Designing a minibinder against a 2'-5' RNA ligase

A loop histidine, in the company of threonines and aromatic side chains, marks the binding site on this 2'-5' RNA ligase from Actinomycetota. A 67-residue minibinder meets the site with two helices. Every complex described here is a computed model, and every binding outcome is a prediction rather than a measurement.

Target sequence: MSATALVALFPELEPLLGAWRRRYTGDGLRGMPPHVTLIFPFADSSEVDDVLEPLERVFAAFTPFEFALRQTARFPGLLYLRPEPAETFVVITEALVNAFPDFPPYAGEFAEIVPHITVAQGDDEVLAAAERELEAQLPVKSRVERAWLVEDTAGGWRRHTAFPLERRTSV

Starting binder: MTEIERAIKPFMDELRKLALADLAEQRAEMEAAGLSPGEVLMRIEQLALGHFVEAQRIKRELRRARQ

The predicted pose of the binder on its target:
Amino acid sequence: MSATALVALFPELEPLLGAWRRRYTGDGLRGMPPHVTLIFPFADSSEVDDVLEPLERVFAAFTPFEFALRQTARFPGLLYLRPEPAETFVVITEALVNAFPDFPPYAGEFAEIVPHITVAQGDDEVLAAAERELEAQLPVKSRVERAWLVEDTAGGWRRHTAFPLERRTSV
Amino acid sequence: MTEIERAIKPFMDELRKLALADLAEQRAEMEAAGLSPGEVLMRIEQLALGHFVEAQRIKRELRRARQ
């Protein structure tokens, strides 16, 4: 049995973030691409098959969307990029919580949802260096076309199932 | 920096120090419990976010109280 998460992945951001993430994040060291976490922890790996179809329905209700990364920000010990606008990420997480109340965001520890892409964890010198390098390369844009169920295996974080954002404007 | 933000900054700096100490303690406990490095750092990220959210709530309350 292993941990799972629901994420939006941004492999296109590897040139910008990958070196920092591989060196200064544990999930990056274990193969997780740049990402926004939508729900973690999610269903145990042994329960995943029961949630795939409901997940597909939740994500199909959303249209692919764009966002910009314009500046860095911080949690204690952590440098991140805030997607702008953040609201669609928040609404997606809220929809997931409604569909799967057993898996609240942040293990139910707090109510506020703060979408973010982690760049580095470390002391102030590490964070300041990452900040200086990144700010010279911002702003950048990216797009969410799908979400992923990912699993923390012995070989690292692995993609399990993709869930396209398939909702189309019919008019 | 606003005058209000300058006045509450020493308290906010102390909250940050307490958050960093808690994160270090929690990391050590998770590692001793045998969680994988990837899982440990995802959980630490969530705890750091939690400290940030709580600090922002306290900051808003302090601003409200000074107005």
């Amino acid at each position: 049995m292993s941990a799972t998460a629901l994420v939006a992945l941004f492999p296109e951001l590897e040139p910008l973030l990958g070196a920092w993430r591989r060196r200064y994040t544990g999930d990056g060291l274990r193969g997780m691409p740049p990402h926004v976490t939508l729900i973690f922890p999610f269903a145990d790996s042994s329960e995943v098959d029961d949630v795939l179809e409901p997940l597909e329905r939740v994500f199909a209700a959303f249209t692919p969307f764009e966002f910009a990364l314009r500046q860095t920000a911080r949690f204690p010990g952590l440098l991140y990029l805030r997607p702008e606008p953040a609201e669609t990420f928040v609404v997606i997480t809220e929809a997931l919580v409604n569909a799967f109340p057993d898996f609240p965001p942040y293990a139910g520890e707090f109510a506020e949802i703060v979408p973010h892409i982690t760049v580095a964890q470390g002391d102030d010198e590490v964070l300041a260096a990452a900040e200086r390098e990144l700010e010279a390369q911002l702003p950048v844009k990216s797009r969410v076309e799908r979400a992923w169920l990912v699993e923390d295996t012995a070989g690292g974080w692995r993609r399990h199932t993709a869930f396209p954002l398939e909702r189309r404007t019919s008019v | 920096m606003t005058e209000i933000e300058r006045a509450i900054k020493p308290f906010m700096d102390e909250l940050r120090k307490l958050a960093l100490a808690d994160l270090a303690e929690q990391r050590a406990e998770m590692e001793a419990a045998g969680l994988s490095p990837g899982e440990v750092l995802m959980r630490i990220e969530q705890l750091a976010l939690g400290h940030f959210v709580e600090a922002q709530r306290i900051k808003r309350e302090l601003r409200r109280a000074r107005q």

Each trial alters the current lead, which is initially the starting binder. Substitutions carry forward only when a variant becomes the lead.

1. Problem: On binder helix 2, Glu45 hydrogen-bonds to target His116 and Thr118, touches Leu78 and lies near the like-charged Asp27. Binder Leu49 rests against target Phe75, Tyr106 and Val114. What does E45Q+L49M do? Solution: The pair is expected to hurt binding greatly. No reliable pose emerges, and this trial alone cannot apportion the blame.

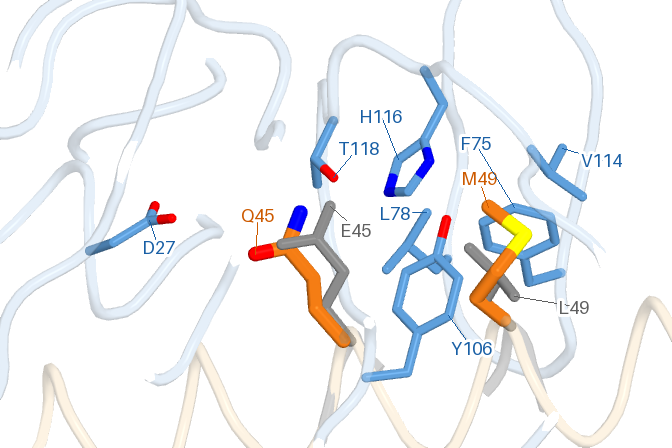
E45Q+L49M is overlaid on the earlier pose, with old side chains gray, new ones orange and target residues, including Phe75 and His116, blue. Here and below, any dashes link polar atoms that lie close in one sampled model; some don't hold up in repeat predictions, and the text doesn't count them.

2. Problem: What happens with E45Q alone, which neutralizes the binder carboxylate facing target His116 and Thr118? Solution: Predicted affinity is far lower, and the binder cannot be placed with confidence. The carboxylate probably contributes more than any repulsion from target Asp27 costs.

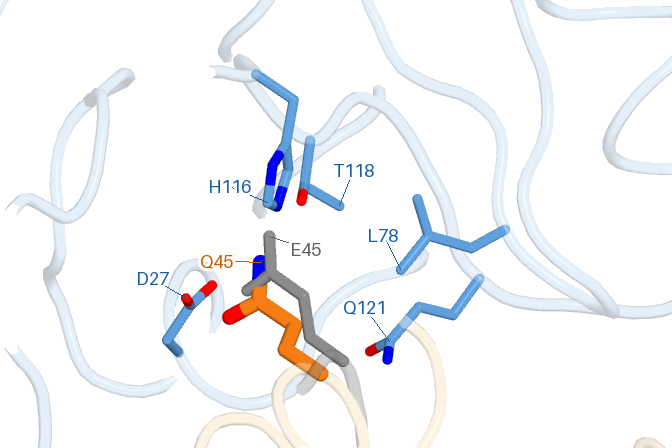
E45Q is overlaid on the earlier pose near target Asp27, His116 and Thr118.

3. Problem: Binder Val53, farther along helix 2, touches target Glu112. How does V53H fare? Solution: The variant is expected to be a much weaker binder. Without a dependable pose the cause is uncertain, though the ring may be too bulky beside this target loop.

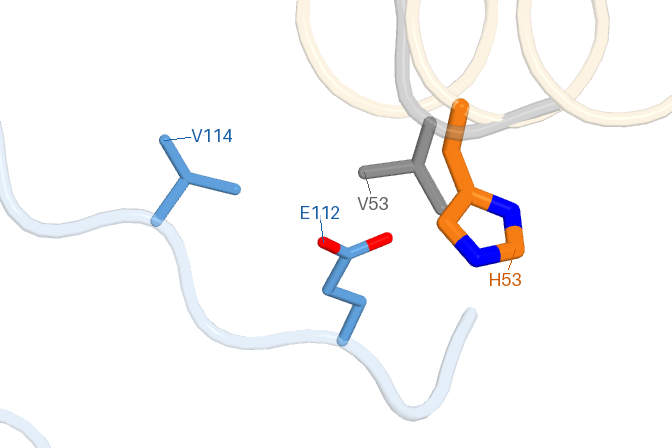
V53H is shown with target Glu112 and Val114.

4. Problem: L49A shortens the binder leucine that meets target Phe75, Tyr106 and Val114. What follows? Solution: This is predicted to diminish binding sharply, leaving no convincing pose. A methyl group presumably cannot fill the space among those hydrophobic side chains.

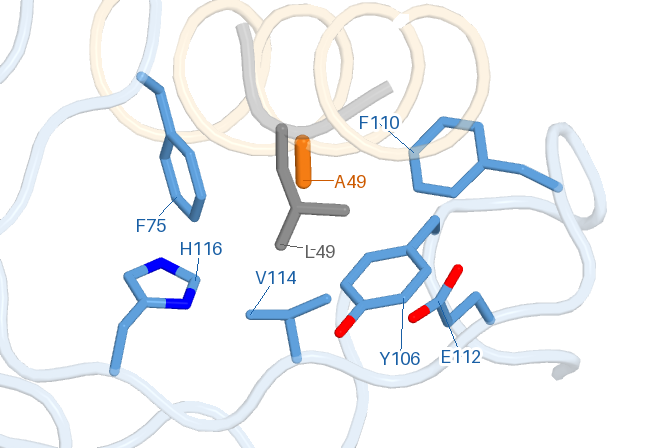
L49A is overlaid on the earlier pose near target Phe75, Tyr106 and Val114.

5. Problem: E45K reverses the binder's charge beside target Asp27, His116 and Thr118. What is the effect? Solution: Predicted affinity is much lower, with no trustworthy placement. Lysine could in principle pair with the aspartate, but it cannot accept hydrogen bonds as glutamate does, which may matter more.

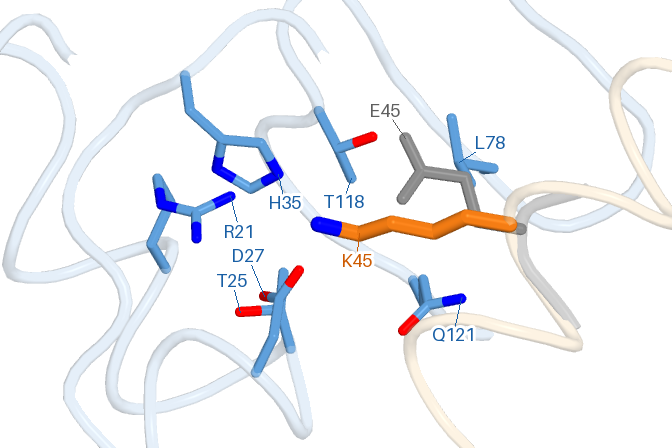
E45K is overlaid on the earlier pose near target Asp27, His35 and Thr118.

6. Problem: Binder Leu41, early in helix 2, contacts target Thr25, Gly26 and Gln121. What comes of L41F? Solution: It is expected to hurt badly, and the model settles on no clear arrangement. A rigid aromatic ring may need more room than this spot offers.

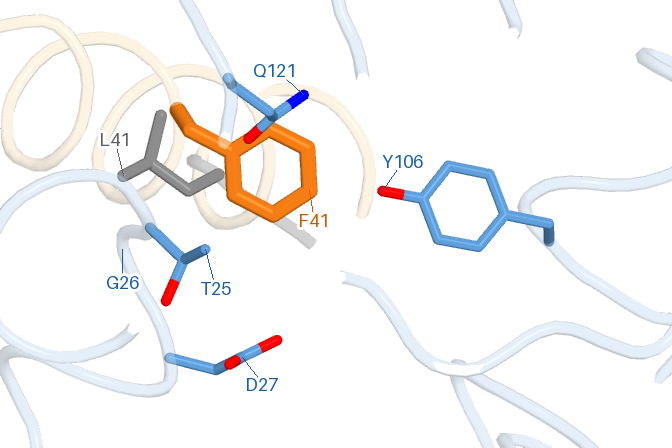
L41F appears beside target Thr25, Gly26 and Gln121.

7. Problem: Binder Arg16, on helix 1, forms a salt bridge with target Asp124, while binder Phe52, on helix 2, lies against target Phe75. How does R16H+F52H compare? Solution: The pair is predicted to boost binding, and this variant becomes the current lead. His16 trades the salt bridge for contact with target Pro76. His52 still meets Phe75 and adds a hydrogen bond to the backbone of target Arg74. Histidine's ability both to pack and to hydrogen-bond may suit this patch, but neither substitution can be credited separately.

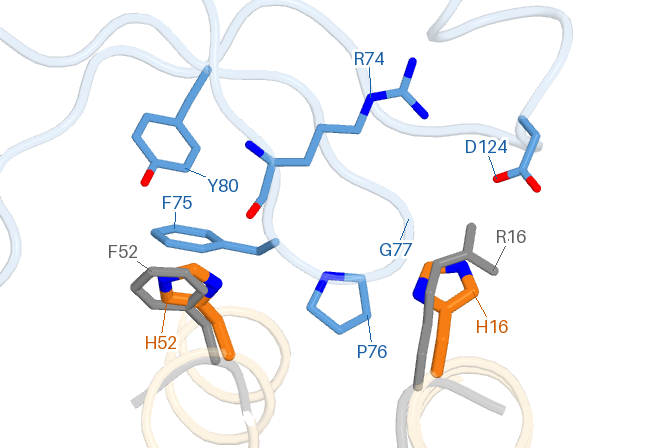
R16H+F52H is shown with target Arg74, Phe75, Pro76 and Asp124.

8. Problem: What if L49Q puts an amide where the binder leucine touches target Phe75, Tyr106 and Val114? Solution: Predicted affinity is about unchanged, so the current lead stays. Gln49 keeps those contacts and hydrogen-bonds to the Val114 backbone, perhaps repaying the cost of burying a polar group.

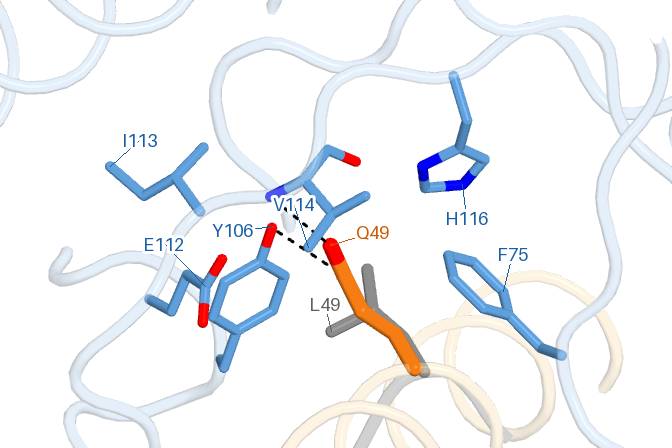
L49Q sits among target Phe75, Tyr106 and Val114.

9. Problem: In the current lead, binder Glu45 still hydrogen-bonds to target His116 and Thr118. What does E45Q do in this setting? Solution: It is again expected to hurt greatly. Gln45 bonds to target Asp27 and Thr118 but no longer to His116, suggesting that a neutral amide cannot replace the pairing of carboxylate and histidine.

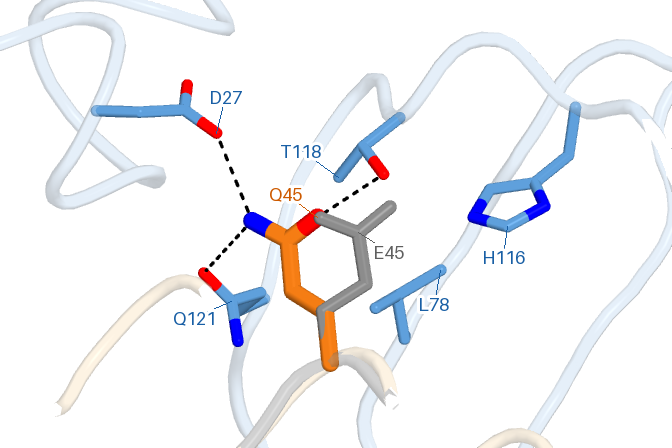
E45Q is drawn with target Asp27, His116 and Thr118.

10. Problem: E45Y brings a phenol to the binder position facing target Leu78, His116 and Thr118. How does binding respond? Solution: Predicted affinity is far lower. Tyr45 hydrogen-bonds to target Tyr106 and His116, but the binder shifts. Despite some new contacts, it loses hydrogen bonds to target Asp152 and the Phe40 backbone, along with packing against Trp157. A bond to His116 seems insufficient when a large, neutral ring supplies it.

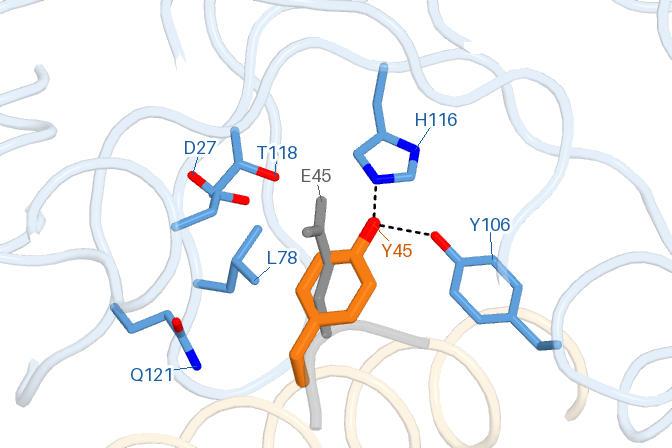
E45Y appears with target Leu78, Tyr106 and His116.

11. Problem: How does the current lead take E45K, which replaces the binder's acidic partner for target His116 and Thr118? Solution: The variant is expected to be a far weaker binder, and its position is unresolved. As before, the site appears to prefer a negative charge despite nearby target Asp27.

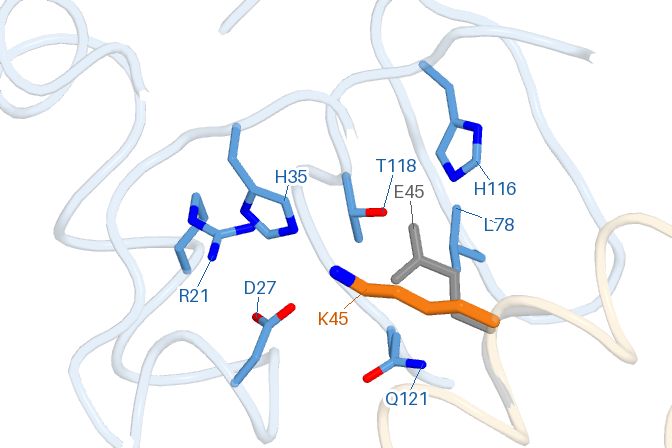
E45K is overlaid on the earlier pose near target Asp27, His116 and Thr118.

12. Problem: Binder Met42, on helix 2, contacts target Phe40 and Trp157, a turn away from binder Glu45 and its hydrogen bonds. What does M42G+E45L do? Solution: It is predicted to diminish binding. Gly42 only grazes target Gly26, while Leu45 touches target Leu78 and Thr118 without hydrogen bonding. Bonds to target Asp152 and the Phe40 backbone also go, although a bond to Gln121 and a salt bridge to Glu112 appear. Lost packing and lost polar contacts could both contribute.

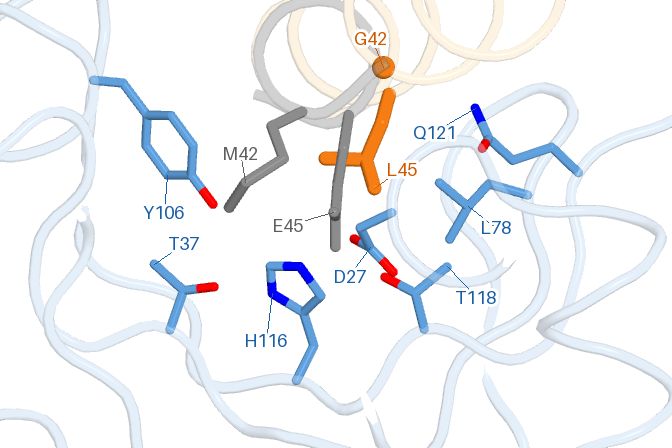
M42G+E45L is shown with target Leu78, His116 and Thr118.

13. Problem: Binder Arg43, on helix 2, leans on target Phe40. What results from R43W? Solution: Predicted affinity is much lower. Trp43 keeps the Phe40 contact and also reaches target Pro41, so the contacts do not explain the drop.

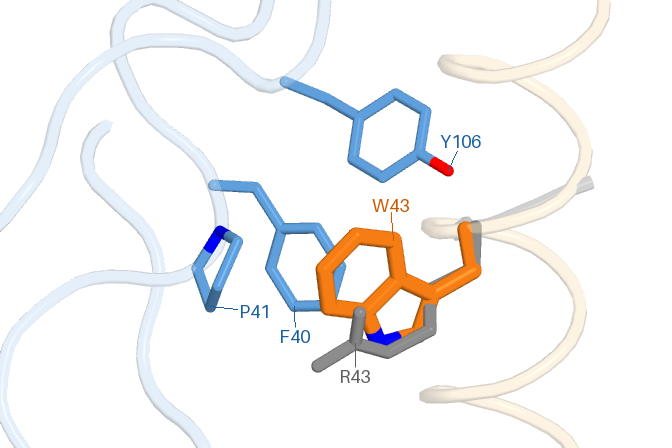
R43W is drawn beside target Phe40, Pro41 and Tyr106.

14. Problem: Binder Leu23, on helix 1, sits against target Pro76. What does moving its branch point with L23I do? Solution: The substitution is expected to help and joins the current lead. Ile23 only brushes Pro76, but binder Pro37 now touches target Arg30, and the backbone of binder Gly38 hydrogen-bonds to target Trp157. A subtle reseating of the binder may account for the gain.

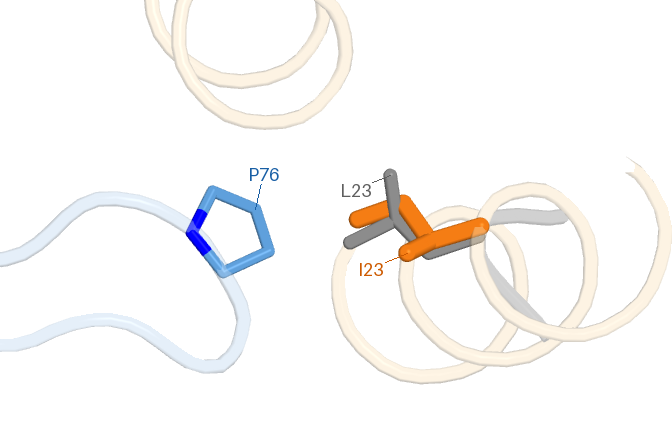
L23I is shown next to target Pro76.

15. Problem: With Ile23 in the binder, what comes of E45Q at the contact with target Leu78, His116 and Thr118? Solution: Once more, it is predicted to diminish binding severely. Gln45 retains Leu78 and Thr118 as partners but loses the His116 bond, reinforcing the inference that the carboxylate matters.

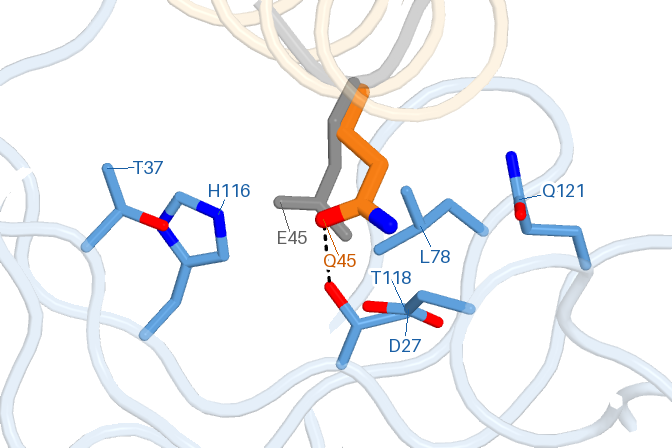
E45Q appears among target Leu78, His116 and Thr118.

16. Problem: E45M+L49Q changes the binder residues facing target His116 and Thr118 and the neighboring Phe75, Tyr106 and Val114. How does it fare? Solution: The variant is expected to be a much weaker binder and has no credible pose. Since L49Q was neutral in an earlier lead, losing the carboxylate is the likelier cause, although E45M is not tested alone.

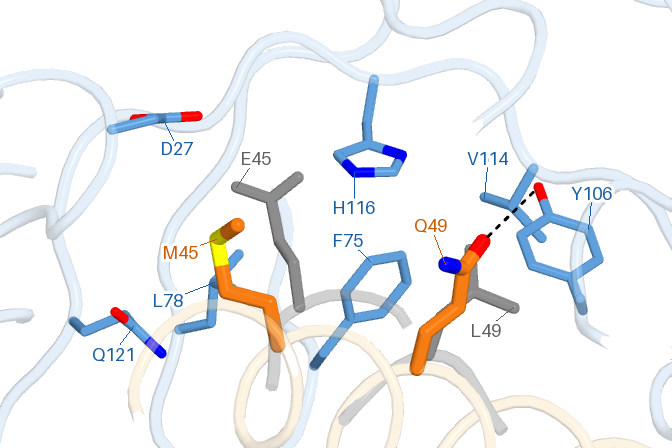
E45M+L49Q is overlaid on the earlier pose near target Phe75, Tyr106 and His116.

17. Problem: What does L49M alone do to the binder's fit against target Phe75, Tyr106 and Val114? Solution: Predicted affinity is lower. Met49 touches the same residues, but the bond from binder Gly38 to target Trp157 disappears. Flexible methionine may fit less snugly than leucine while lacking glutamine's compensating hydrogen bond.

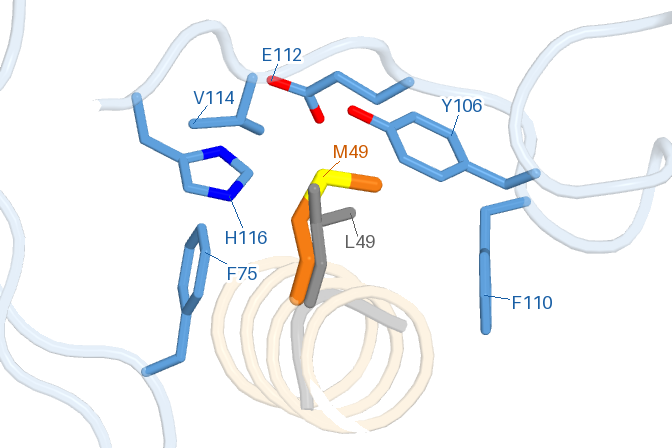
L49M is drawn with target Phe75, Tyr106 and Val114.

18. Problem: Binder Pro37 begins helix 2 and touches target Arg30. What is the effect of P37W? Solution: It is expected to hurt greatly. Trp37 contacts target Gly26 and Leu29 instead, and binder Gly38 loses its bond to target Trp157. Proline suits the start of a helix and may hold the adjacent backbone in place.

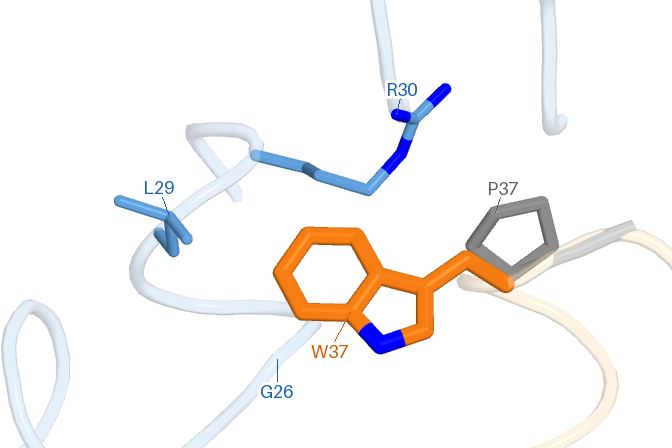
P37W appears beside target Gly26, Leu29 and Arg30.

19. Problem: Binder Leu41 now rests against target Gly26. What happens when L41G removes its side chain? Solution: This is predicted to boost binding, and the variant becomes the current lead. The Gly41 backbone hydrogen-bonds to target Gln121. Binder Met42 gains contacts with target Asp27 and Met32, and binder Ile23 settles against target Pro76, although the bond to target Arg74 is lost. Together with L41F, this suggests that less bulk lets the helix sit closer.

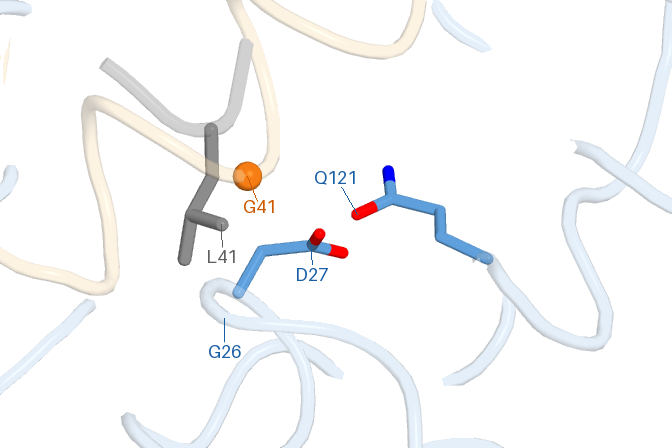
L41G is shown with target Gly26, Asp27 and Gln121.

The best design overall carries R16H+L23I+L41G+F52H. Its predicted affinity is far higher than that of the starting binder, and its interface is modelled with confidence.

Final binder: MTEIERAIKPFMDELHKLALADIAEQRAEMEAAGLSPGEVGMRIEQLALGHHVEAQRIKRELRRARQ

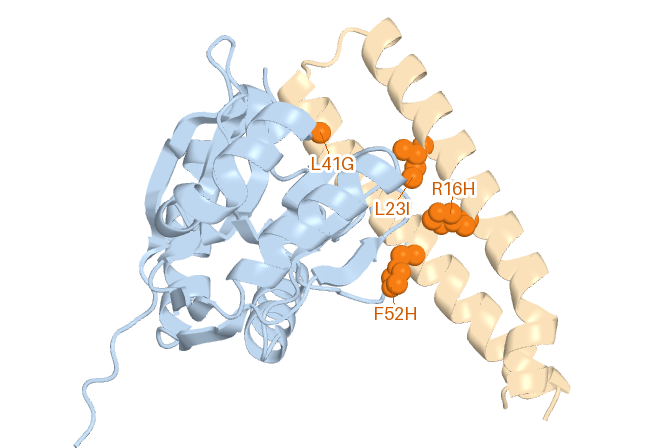
The whole final complex shows the target in pale blue and the binder in pale orange, with side chains that differ from the start as orange spheres.

The predictions favor, above all, a glutamate at binder position 45, which in the final model hydrogen-bonds to target Thr37 and His116. Around it, they favor glycine at 41 and a medium-sized side chain at 49, either leucine or glutamine, against target Phe75, Tyr106 and Val114. Binder Met42 and Gln46 add contacts around target Phe40, though neither is tested alone. Histidines at binder positions 16 and 52, favored as a pair, join Ile23 in covering target Phe75 and Pro76.

The same predictions argue against neutralizing or reversing the charge at binder position 45, even with a target aspartate nearby, and against alanine or methionine at 49. They also disfavor phenylalanine at 41, tryptophan in place of binder Pro37 or Arg43, and histidine in place of binder Val53. This target appears to want a closely seated helix that presents a carboxylate, with little extra bulk around it.